The target is an actinomycete protein containing a PD-(D/E)XK endonuclease-like domain. Its binding site is a largely hydrophobic sheet with an exposed edge strand and flanking loops, against which a 63-residue minibinder lays a helix and a strand.

Target sequence: MEDIATLIVHHLQSDDPLRPWADNLARTLNNASLLGHLEGFVDLIARVPNPDGSWRYVVVDYKTNNLTPTGEVPRVEHYGPENLAKAMGDHHYPLQALLYSVALHRYLRYRIPDYSPQVHLGGIAYLFLRGMAGPEVPQPNPSPWGVFSWRPPVALIEELCGLLHGQQSGRSEVPQ

Starting binder: QLSLKLLLYIMAIIAMIADEMPEEKQKVPVELLYKDGDKWKELSAEVDIERTEDGTSFTVKEN

The two are predicted to dock like this:
């Protein structure tokens, strides 16, 4: 079970926004606690095009977290990329994202005859609703306000899928 | 007619991929599979992306 934290650290690039979270993972959670964070319900899957015209599938989940510091007026920059990455780590949401990715991987492998995870796995989008702007607000480049997206390495998803074999029953639900 | 929740999901997805779609005008298909109560539902939409000197606009049309 200590393999989960080690596996995550092994696969993440040094410049991944979640790297600081991954580096501290073994110190902040034991393996039993890590398994407790591997739960959730997939409520929405989107299919959107890749630049080359093929399809990718993205799991979308929303969060109602208030990231405004106590006593301050809410501002959209409280939901900028650094603050979102910290919130993701503080709540261990990347563990949930990996579970969603494994569930989607298993589903698509079964459904799509020419399945290629490098092509078809589009990652996870977390929508921090309190930081999202309406359609009339210009979206900043490269990251929109309130949206944290993460595309976990395919090798990590595949290895986690193997480790979690027999443990996945009933924790994640995708369309049948 | 799109619910507010579904519209926000579509806007978030389009905002996430907008940098990969640099053309002045393009139509991006989006298909959603979402859970409503005990049932899975499907929605098809098309998003028109138009880039102008004043900014980028997104128009969502349910198919």
């Amino acid at each position: 079970m200590e393999d989960i934290a080690t596996l995550i650290v092994h696969h993440l690039q040094s410049d991944d926004p979640l790297r600081p979270w991954a580096d501290n993972l073994a110190r902040t959670l034991n393996n039993a606690s890590l398994l407790g964070h591997l739960e959730g319900f997939v409520d929405l899957i989107a299919r959107v095009p890749n630049p080359d015209g093929s399809w990718r599938y993205v799991v979308v989940d929303y969060k109602t977290n208030n990231l405004t510091p106590t006593g301050e007026v809410p501002r959209v920059e409280h939901y900028g990329p650094e603050n979102l990455a910290k919130a993701m780590g503080d709540h261990h949401y990347p563990l949930q994202a990996l579970l969603y990715s494994v569930a989607l991987h298993r589903y698509l492998r079964y459904r799509i005859p020419d399945y290629s995870p490098q092509v078809h796995l589009g990652g996870i989008a977390y929508l921090f609703l309190r930081g999202m702007a309406g359609p009339e607000v210009p979206q900043p480049n490269p990251s929109p306000w309130g949206v944290f997206s993460w595309r976990p390495p395919v090798a990590l998803i595949e290895e986690l899928c193997g480790l979690l074999h027999g443990q996945q029953s009933g924790r994640s639900e995708v369309p049948q | 007619q799109l619910s507010l929740k579904l519209l926000l999901y579509i806007m978030a997805i389009i905002a996430m991929i907008a940098d990969e779609m640099p053309e002045e005008k393009q139509k991006v298909p989006v298909e959603l599979l979402y859970k409503d109560g005990d049932k899975w539902k499907e929605l098809s939409a098309e998003v028109d992306i138009e880039r102008t000197e004043d900014g980028t606009s997104f128009t969502v049309k349910e198919n």

All structures here are modelled, so every effect on binding is a prediction rather than a measurement. Each mutant is made from the working design, the best so far, and compared with it. Swaps are always in the binder.

## Mutant 1

Problem: What does Tyr9→Gln in the helix do?

Solution: It gives a large predicted gain. Tyr9 lies against target Leu44, Val60, Tyr62 and Leu127, whereas glutamine touches target Met132 and Pro135 and hydrogen-bonds to the Ala133 backbone. The binder shifts, bringing its Leu2, Ile10 and Ile13 onto target Tyr62, Leu127 and Val147, respectively. The benefit probably comes from this reseating, with a polar group at the loop and aliphatic groups on the sheet. Gln9 joins the working design.

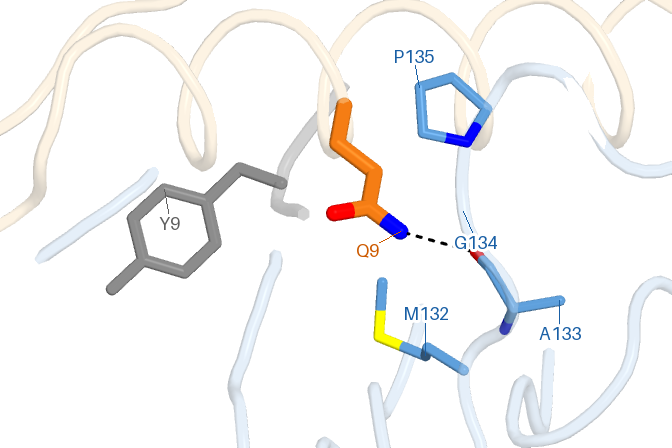
Tyr9→Gln near target Met132, Ala133 and Pro135, with the old binder overlaid on the new pose, old side chain gray, new orange and target residues blue. Only one of the repeated predictions is pictured each time, with dashes for its possible hydrogen bonds; a bond that most other predictions lack is treated as absent in the text.

## Mutant 2

Problem: How do Ile10→His and Met16→Gln in the helix fare with Pro29→Tyr and Leu33→Met in the first strand?

Solution: Predicted binding is much weaker. Ile10 covers target Leu44 and Leu127; histidine leaves Leu44 and hydrogen-bonds to target Tyr62 as the pose moves. Gln16 loses target Gln139 and Met33 loses Pro175, although Tyr29 adds Trp55. A polar ring may suit the hydrophobic sheet poorly, but no swap is isolated.

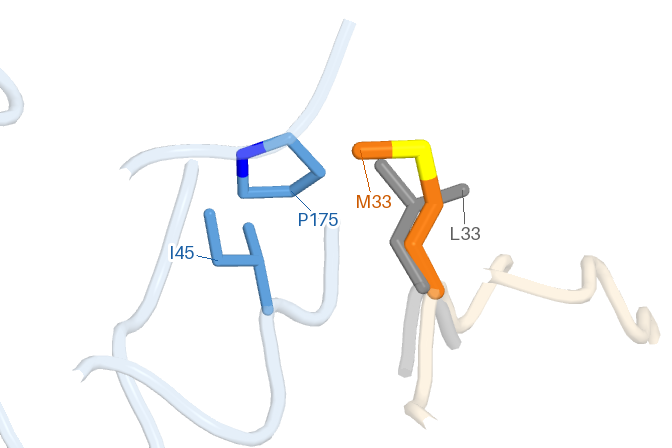
Leu33→Met beside target Ile45 and Pro175.

## Mutant 3

Problem: What follows from Ala18→Ser in the helix plus Pro29→Val, Leu32→Tyr and Tyr34→His in the first strand?

Solution: Computed binding goes down sharply. Ser18 keeps alanine's contacts, but Val29 only grazes target Pro49, Tyr32 gives up target Ala46, and His34 leaves target Leu44. Thinner packing along the edge strand is a plausible cause.

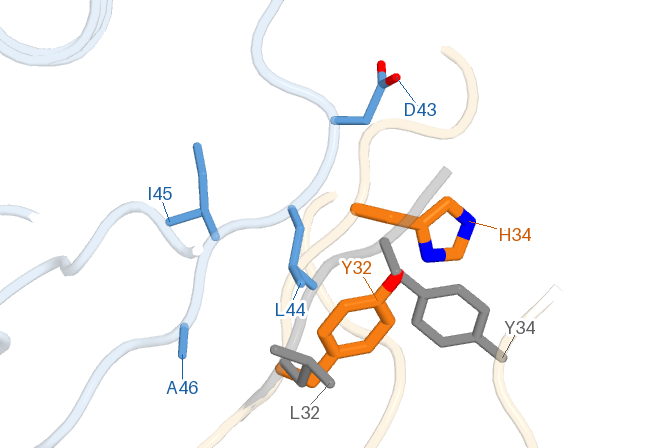
Leu32→Tyr and Tyr34→His along target Asp43 to Ala46.

## Mutant 4

Problem: What is the effect of Leu2→Met near the N-terminus, Ala18→Ile in the helix, and Leu33→Met and Lys35→Arg in the first strand?

Solution: The set is predicted to be strongly deleterious. Position 2 releases target Leu44 and Tyr62, and position 18 releases Val48 and Arg56. Met33 keeps its contacts, but Arg35 lacks lysine's salt bridge to target Glu173. The pose changes too, costing binder Gln9 its hydrogen bond, so blame cannot be apportioned.

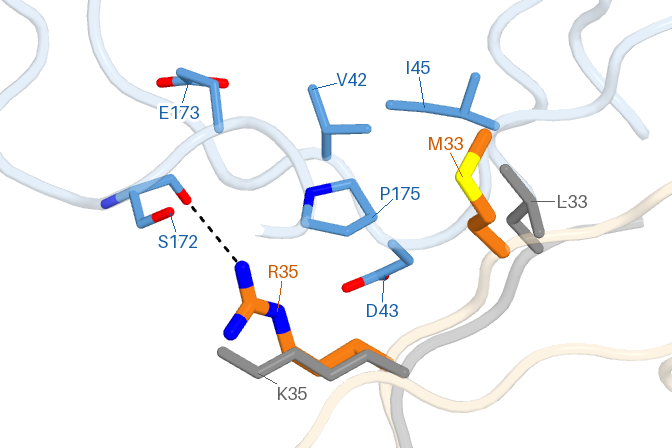
Leu33→Met and Lys35→Arg near target Asp43, Ile45, Glu173 and Pro175.

## Mutant 5

Problem: How do the helix swaps Gln9→Met, Ile13→Val and Met16→Val combine with Thr56→Ile in the third strand?

Solution: This is expected to be a far weaker binder. Methionine cannot donate glutamine's hydrogen bond to target Ala133, and Ile56 lacks threonine's bond to target Asn141. In a shifted pose, positions 13 and 16 trade target Pro144 and nearby residues for Val48 and Val58. Displacement of the helix may be the main cost.

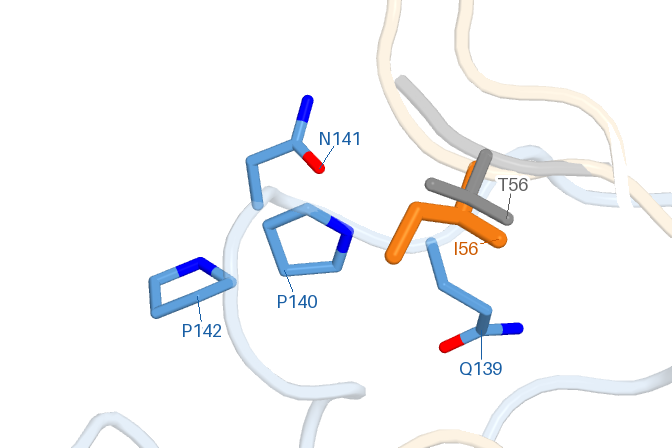
Thr56→Ile beside target Gln139 to Pro142.

## Mutant 6

Problem: What about Leu6→Asn in the helix?

Solution: The result is a predicted loss. Leucine only brushes target Leu129, and asparagine has no lasting partner. Yet the binder moves, its Gln9 losing the bond to target Ala133 and its Ile14 leaving target Val60. Leu6 may support the helix's placement, since asparagine is more polar and a poorer helix former.

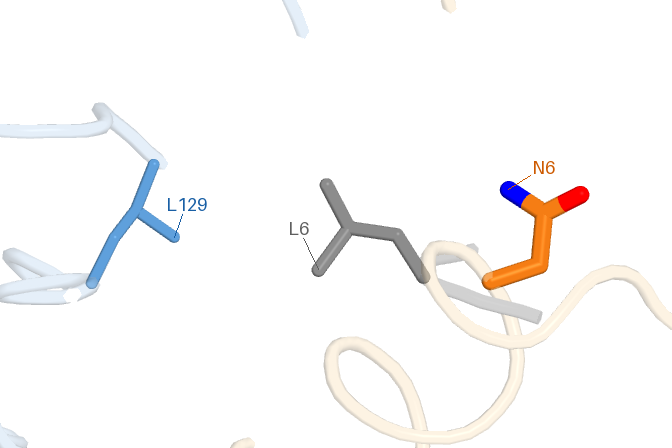
Leu6→Asn near target Leu129.

## Mutant 7

Problem: What does the helix swap Met16→Val do alone?

Solution: It is predicted to be beneficial. Methionine rests on target Gln139 and Pro144, while valine hardly reaches Pro144. Farther along, binder Glu20 gains packing against target Arg56, and binder Met21 against target Pro51. The shorter side chain perhaps lets the helix end settle. Val16 is carried forward.

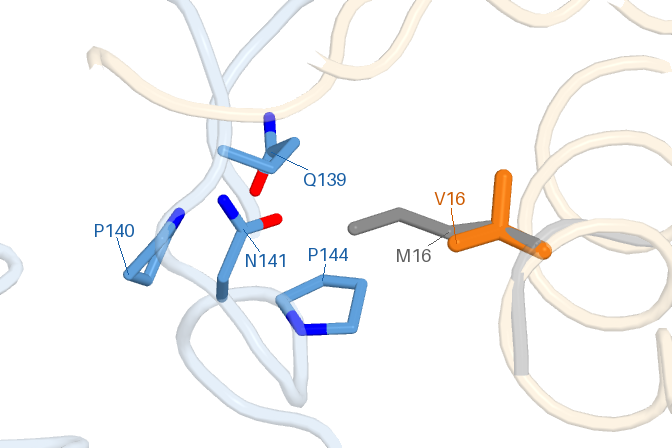
Met16→Val near target Gln139 and Pro144.

## Mutant 8

Problem: How does Glu20→Asn, just past the helix, fare with Glu31→Gly, Leu33→Val and Tyr34→Leu in the first strand?

Solution: Predicted binding is weaker. Removing the acids removes Glu20's salt bridges to target Arg56 and Arg151 and Glu31's to target Arg47. Val33 loses target Pro175, while Leu34 gains packing on Leu44. The strand's backbone bonds survive, suggesting that lost charge pairing and side-chain packing are responsible.

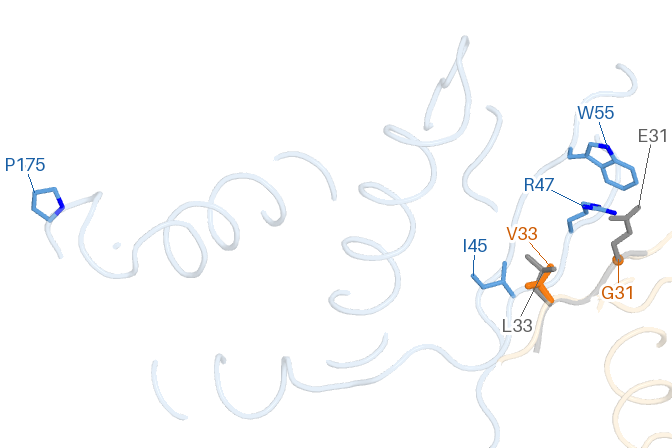
Glu31→Gly and Leu33→Val opposite target Ile45, Arg47, Trp55 and Pro175.

## Mutant 9

Problem: What happens with Gln9→Tyr and Ile13→Val in the helix plus Ala45→Val and Asp48→Glu in the second strand?

Solution: A large predicted loss follows. Position 9 leaves target Met132 and Ala133 for its original patch around Val60 and Tyr62, and position 13 moves from target Val147 to Ala46 and Val48. Positions 45 and 48 stay clear of the target. The helix seems to slip back toward its starting placement, though no single swap is shown to cause this.

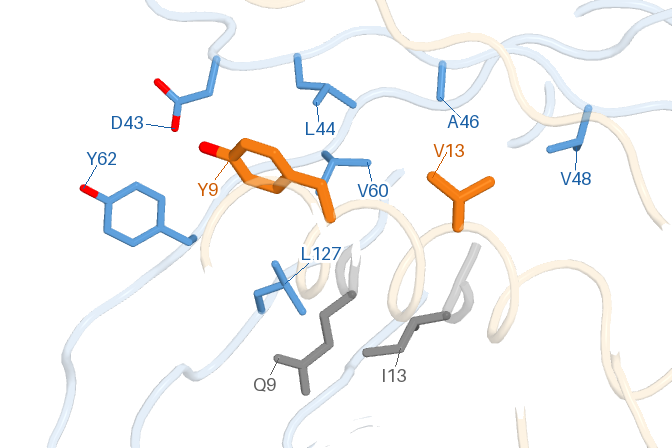
Gln9→Tyr and Ile13→Val near target Leu44, Val48, Val60 and Tyr62, with the old binder overlaid on the new pose.

## Mutant 10

Problem: What do Leu32→Thr, Tyr34→Leu, Trp40→Leu and Thr56→Asn, spread over three strands, produce?

Solution: Computed binding falls steeply. The model cannot place this mutant reliably, so its contacts are unknown. In the working design, Leu32 covers target Leu44 and Ala46, and Trp40 spans target Val42, Asp43, Val174 and Pro175. Shrinking both plausibly removes too much hydrophobic surface.

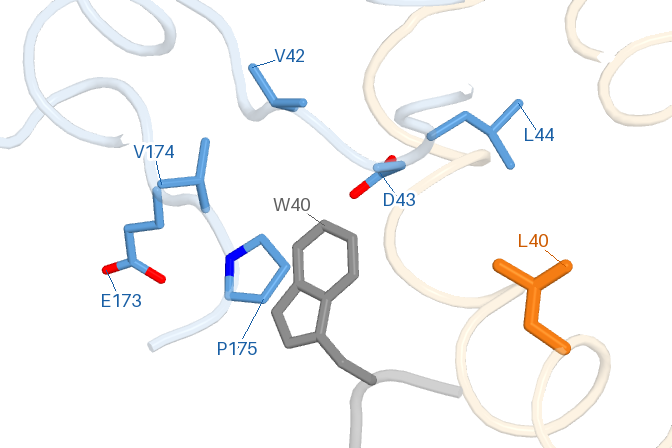
Trp40→Leu near target Asp43, Val174 and Pro175, with the mutant overlaid on the earlier pose.

## Mutant 11

Problem: How does Leu33→Phe in the first strand compare?

Solution: It is predicted to be neutral. Both residues pair with the target Ile45 backbone and touch Pro175. The ring also reaches target Arg47, to no evident advantage, so Leu33 stays.

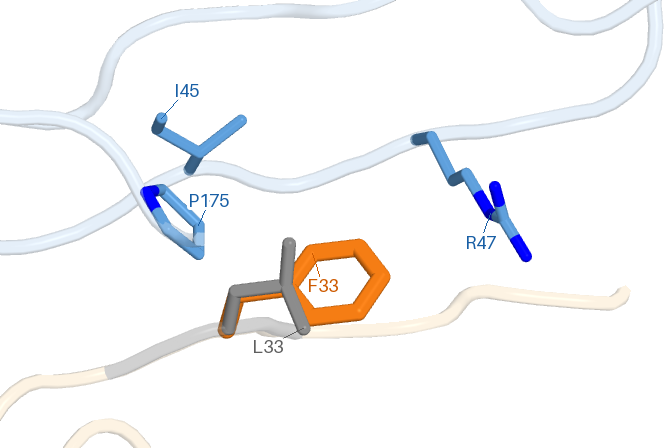
Leu33→Phe beside target Ile45, Arg47 and Pro175.

## Mutant 12

Problem: What does Thr56→Ile in the third strand do by itself?

Solution: Computed binding holds about level. The backbone bond to target Gln139 remains, and packing on Gln139, Pro140 and Asn141 replaces the hydrogen bond to Asn141. The exchange appears even, and Thr56 stays.

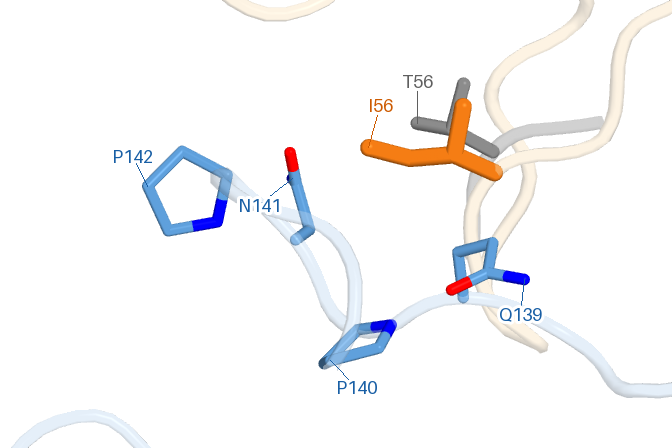
Thr56→Ile against target Gln139, Pro140 and Asn141.

## Mutant 13

Problem: What comes of the loop swap Glu53→Phe?

Solution: Predicted binding is essentially unchanged. Either side chain merely skims target Asn141, which probably explains why such different chemistry matters so little. Glu53 remains.

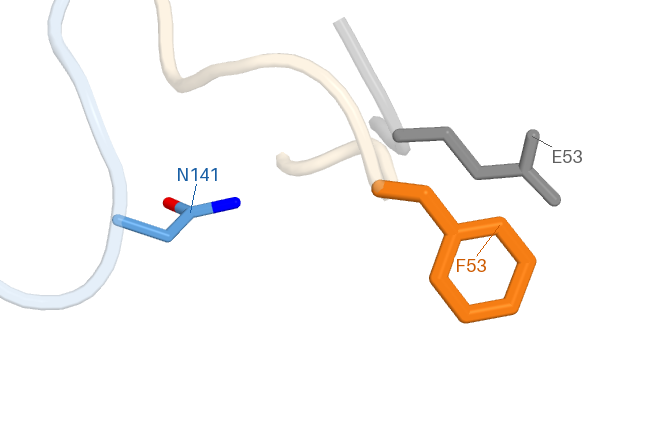
Glu53→Phe near target Asn141.

## Mutant 14

Problem: What is the effect of Val28→Ala in the first strand?

Solution: The mutant is expected to bind about as well. Alanine gives up valine's contact with target Val48, which therefore looks dispensable. The working design keeps Val28.

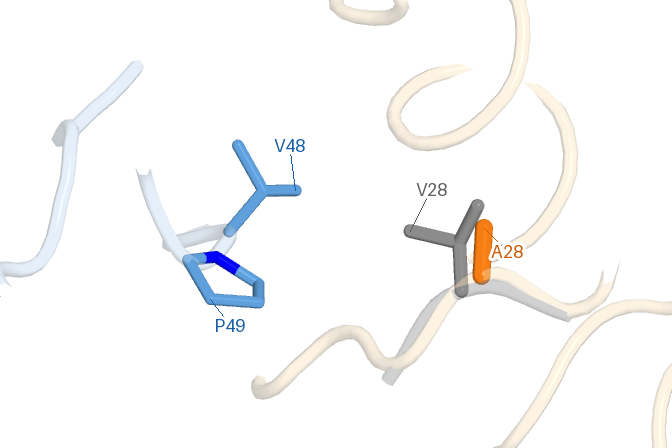
Val28→Ala near target Val48 and Pro49.

## Mutant 15

Problem: How does Leu32→Met in the first strand fare?

Solution: There is no clear predicted gain or loss. Methionine, similarly sized and nonpolar, covers target Leu44 and Ala46 as leucine does. Leu32 is retained.

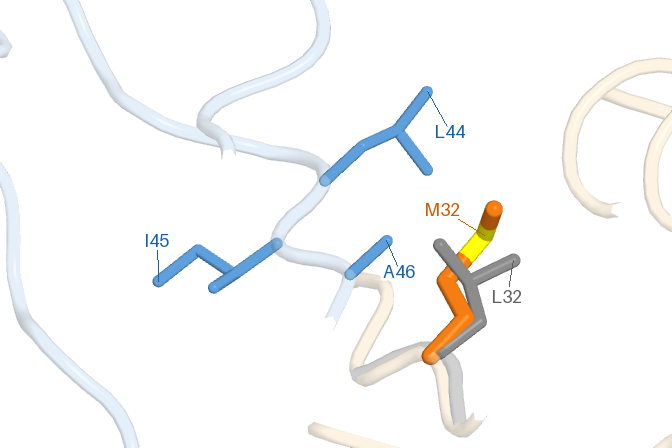
Leu32→Met against target Leu44 and Ala46.

## Mutant 16

Problem: What does Ala18→Tyr in the helix do?

Solution: The swap is predicted to be neutral. The backbone bond to target Arg56 persists, while tyrosine trades target Val48 for Val58 and hydrogen-bonds to the Ile124 backbone. Binder Ile14 loses target Val58, perhaps cancelling the benefit. Ala18 stays.

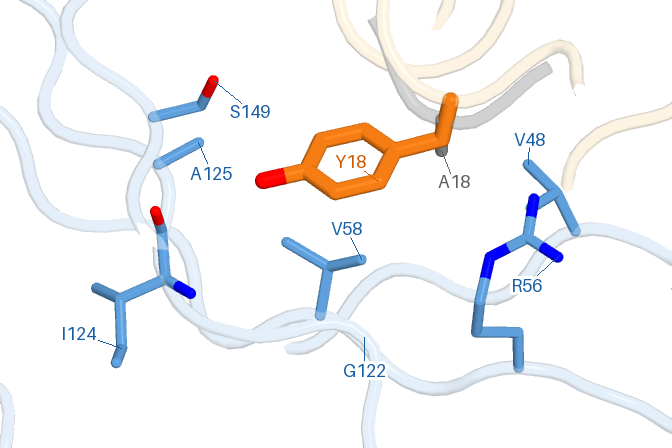
Ala18→Tyr among target Val48, Arg56, Val58 and Ile124.

## Mutant 17

Problem: What results from Lys5→Arg in the helix, Gly55→Tyr in a loop, and Thr56→Val and Phe58→Trp in the third strand?

Solution: This is expected to be a stronger binder. Tyr55 rests on target Pro138, which glycine only grazes. Val56 exchanges a hydrogen bond to target Asn141 for packing, and binder Asp54 gains a backbone bond to that residue. Trp58 keeps phenylalanine's contact with target Gln139, and position 5 remains unengaged. A closer fit to this target loop is the likely reason, though the credit cannot be divided. All four swaps enter the working design.

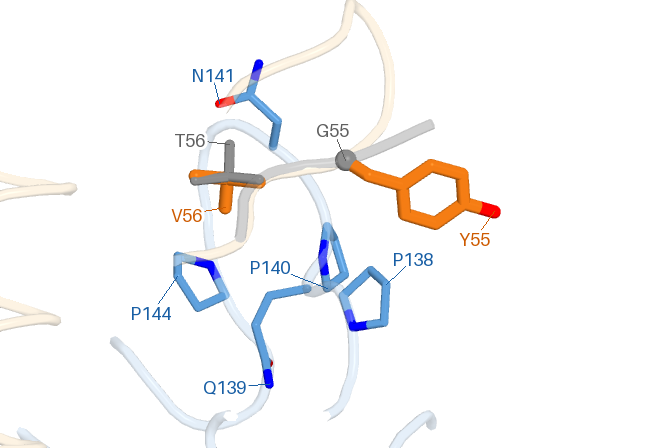
Gly55→Tyr and Thr56→Val along target Pro138 to Asn141.

## Mutant 18

Problem: What does the helix swap Gln9→Tyr do in this background?

Solution: Computed binding barely moves. Unlike in Mutant 9, tyrosine keeps glutamine's contact with target Met132 and its bond to the Ala133 backbone. This suggests that the helix's placement matters more than which of these donors occupies position 9. Gln9 stays.

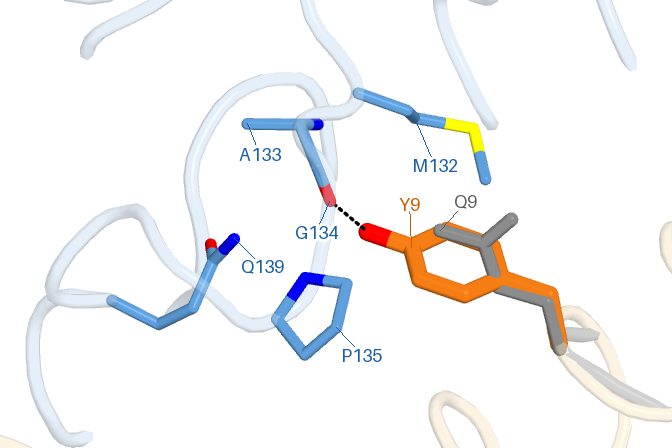
Gln9→Tyr beside target Met132 and Ala133.

## Mutant 19

Problem: What follows from the loop swap Asp54→Glu?

Solution: Predicted binding is about the same. Both acids bond to target Asn141 through the backbone, so side-chain length probably matters little. Binder Trp58 picks up target Pro144 without clear benefit, and Asp54 remains.

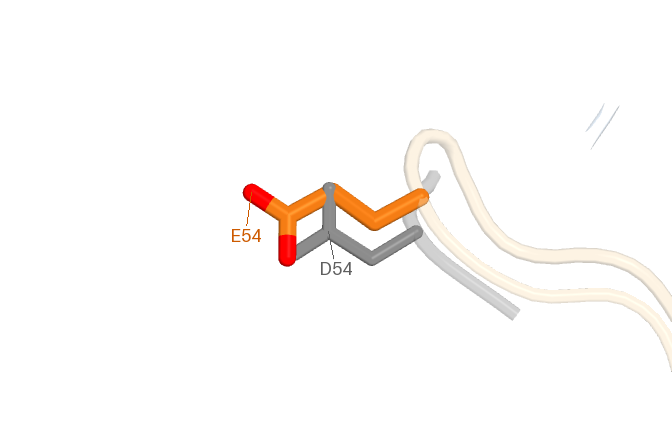
Asp54→Glu, with no target residue close enough to be drawn.

## What the target asks of a binder

The best design is Mutant 17, carrying Lys5→Arg, Tyr9→Gln, Met16→Val, Gly55→Tyr, Thr56→Val and Phe58→Trp. Its predicted binding is far stronger than the starting binder's, and its interface is confidently modelled.

Final binder: QLSLRLLLQIMAIIAVIADEMPEEKQKVPVELLYKDGDKWKELSAEVDIERTEDYVSWTVKEN

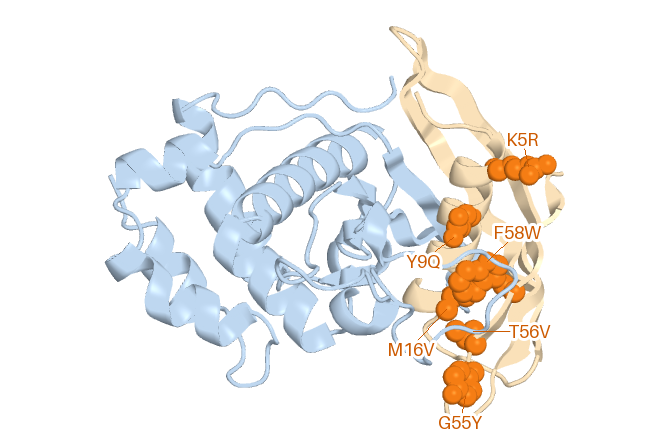
The whole final complex, target pale blue and binder pale orange, with side chains that differ from the start as orange spheres.

The predictions favor aliphatic side chains at binder positions 2, 10, 13, 14 and 17, covering the target's hydrophobic face from Leu44 and Tyr62 to Val147. Position 9 suits a donor that reaches the target Ala133 backbone, while position 16 does better with valine than methionine.

They also favor backbone pairing of binder residues 31, 33 and 35 with the target's edge strand, supported by nonpolar side chains at 32 and 33 and by Trp40. Binder Glu20 and Glu31 complement the target's arginines, and Lys35 meets target Glu173. Binder residues 54 to 58 follow the target's Pro138 to Asn141 loop, with backbone bonds at 54 and 56 and aromatic rings at 55 and 58.

The models argue against asparagine at position 6 and against combinations that displace the helix, strip the acids or thin the strands' hydrophobic packing. Most of those warnings come from grouped swaps, so they apply less certainly to any one residue.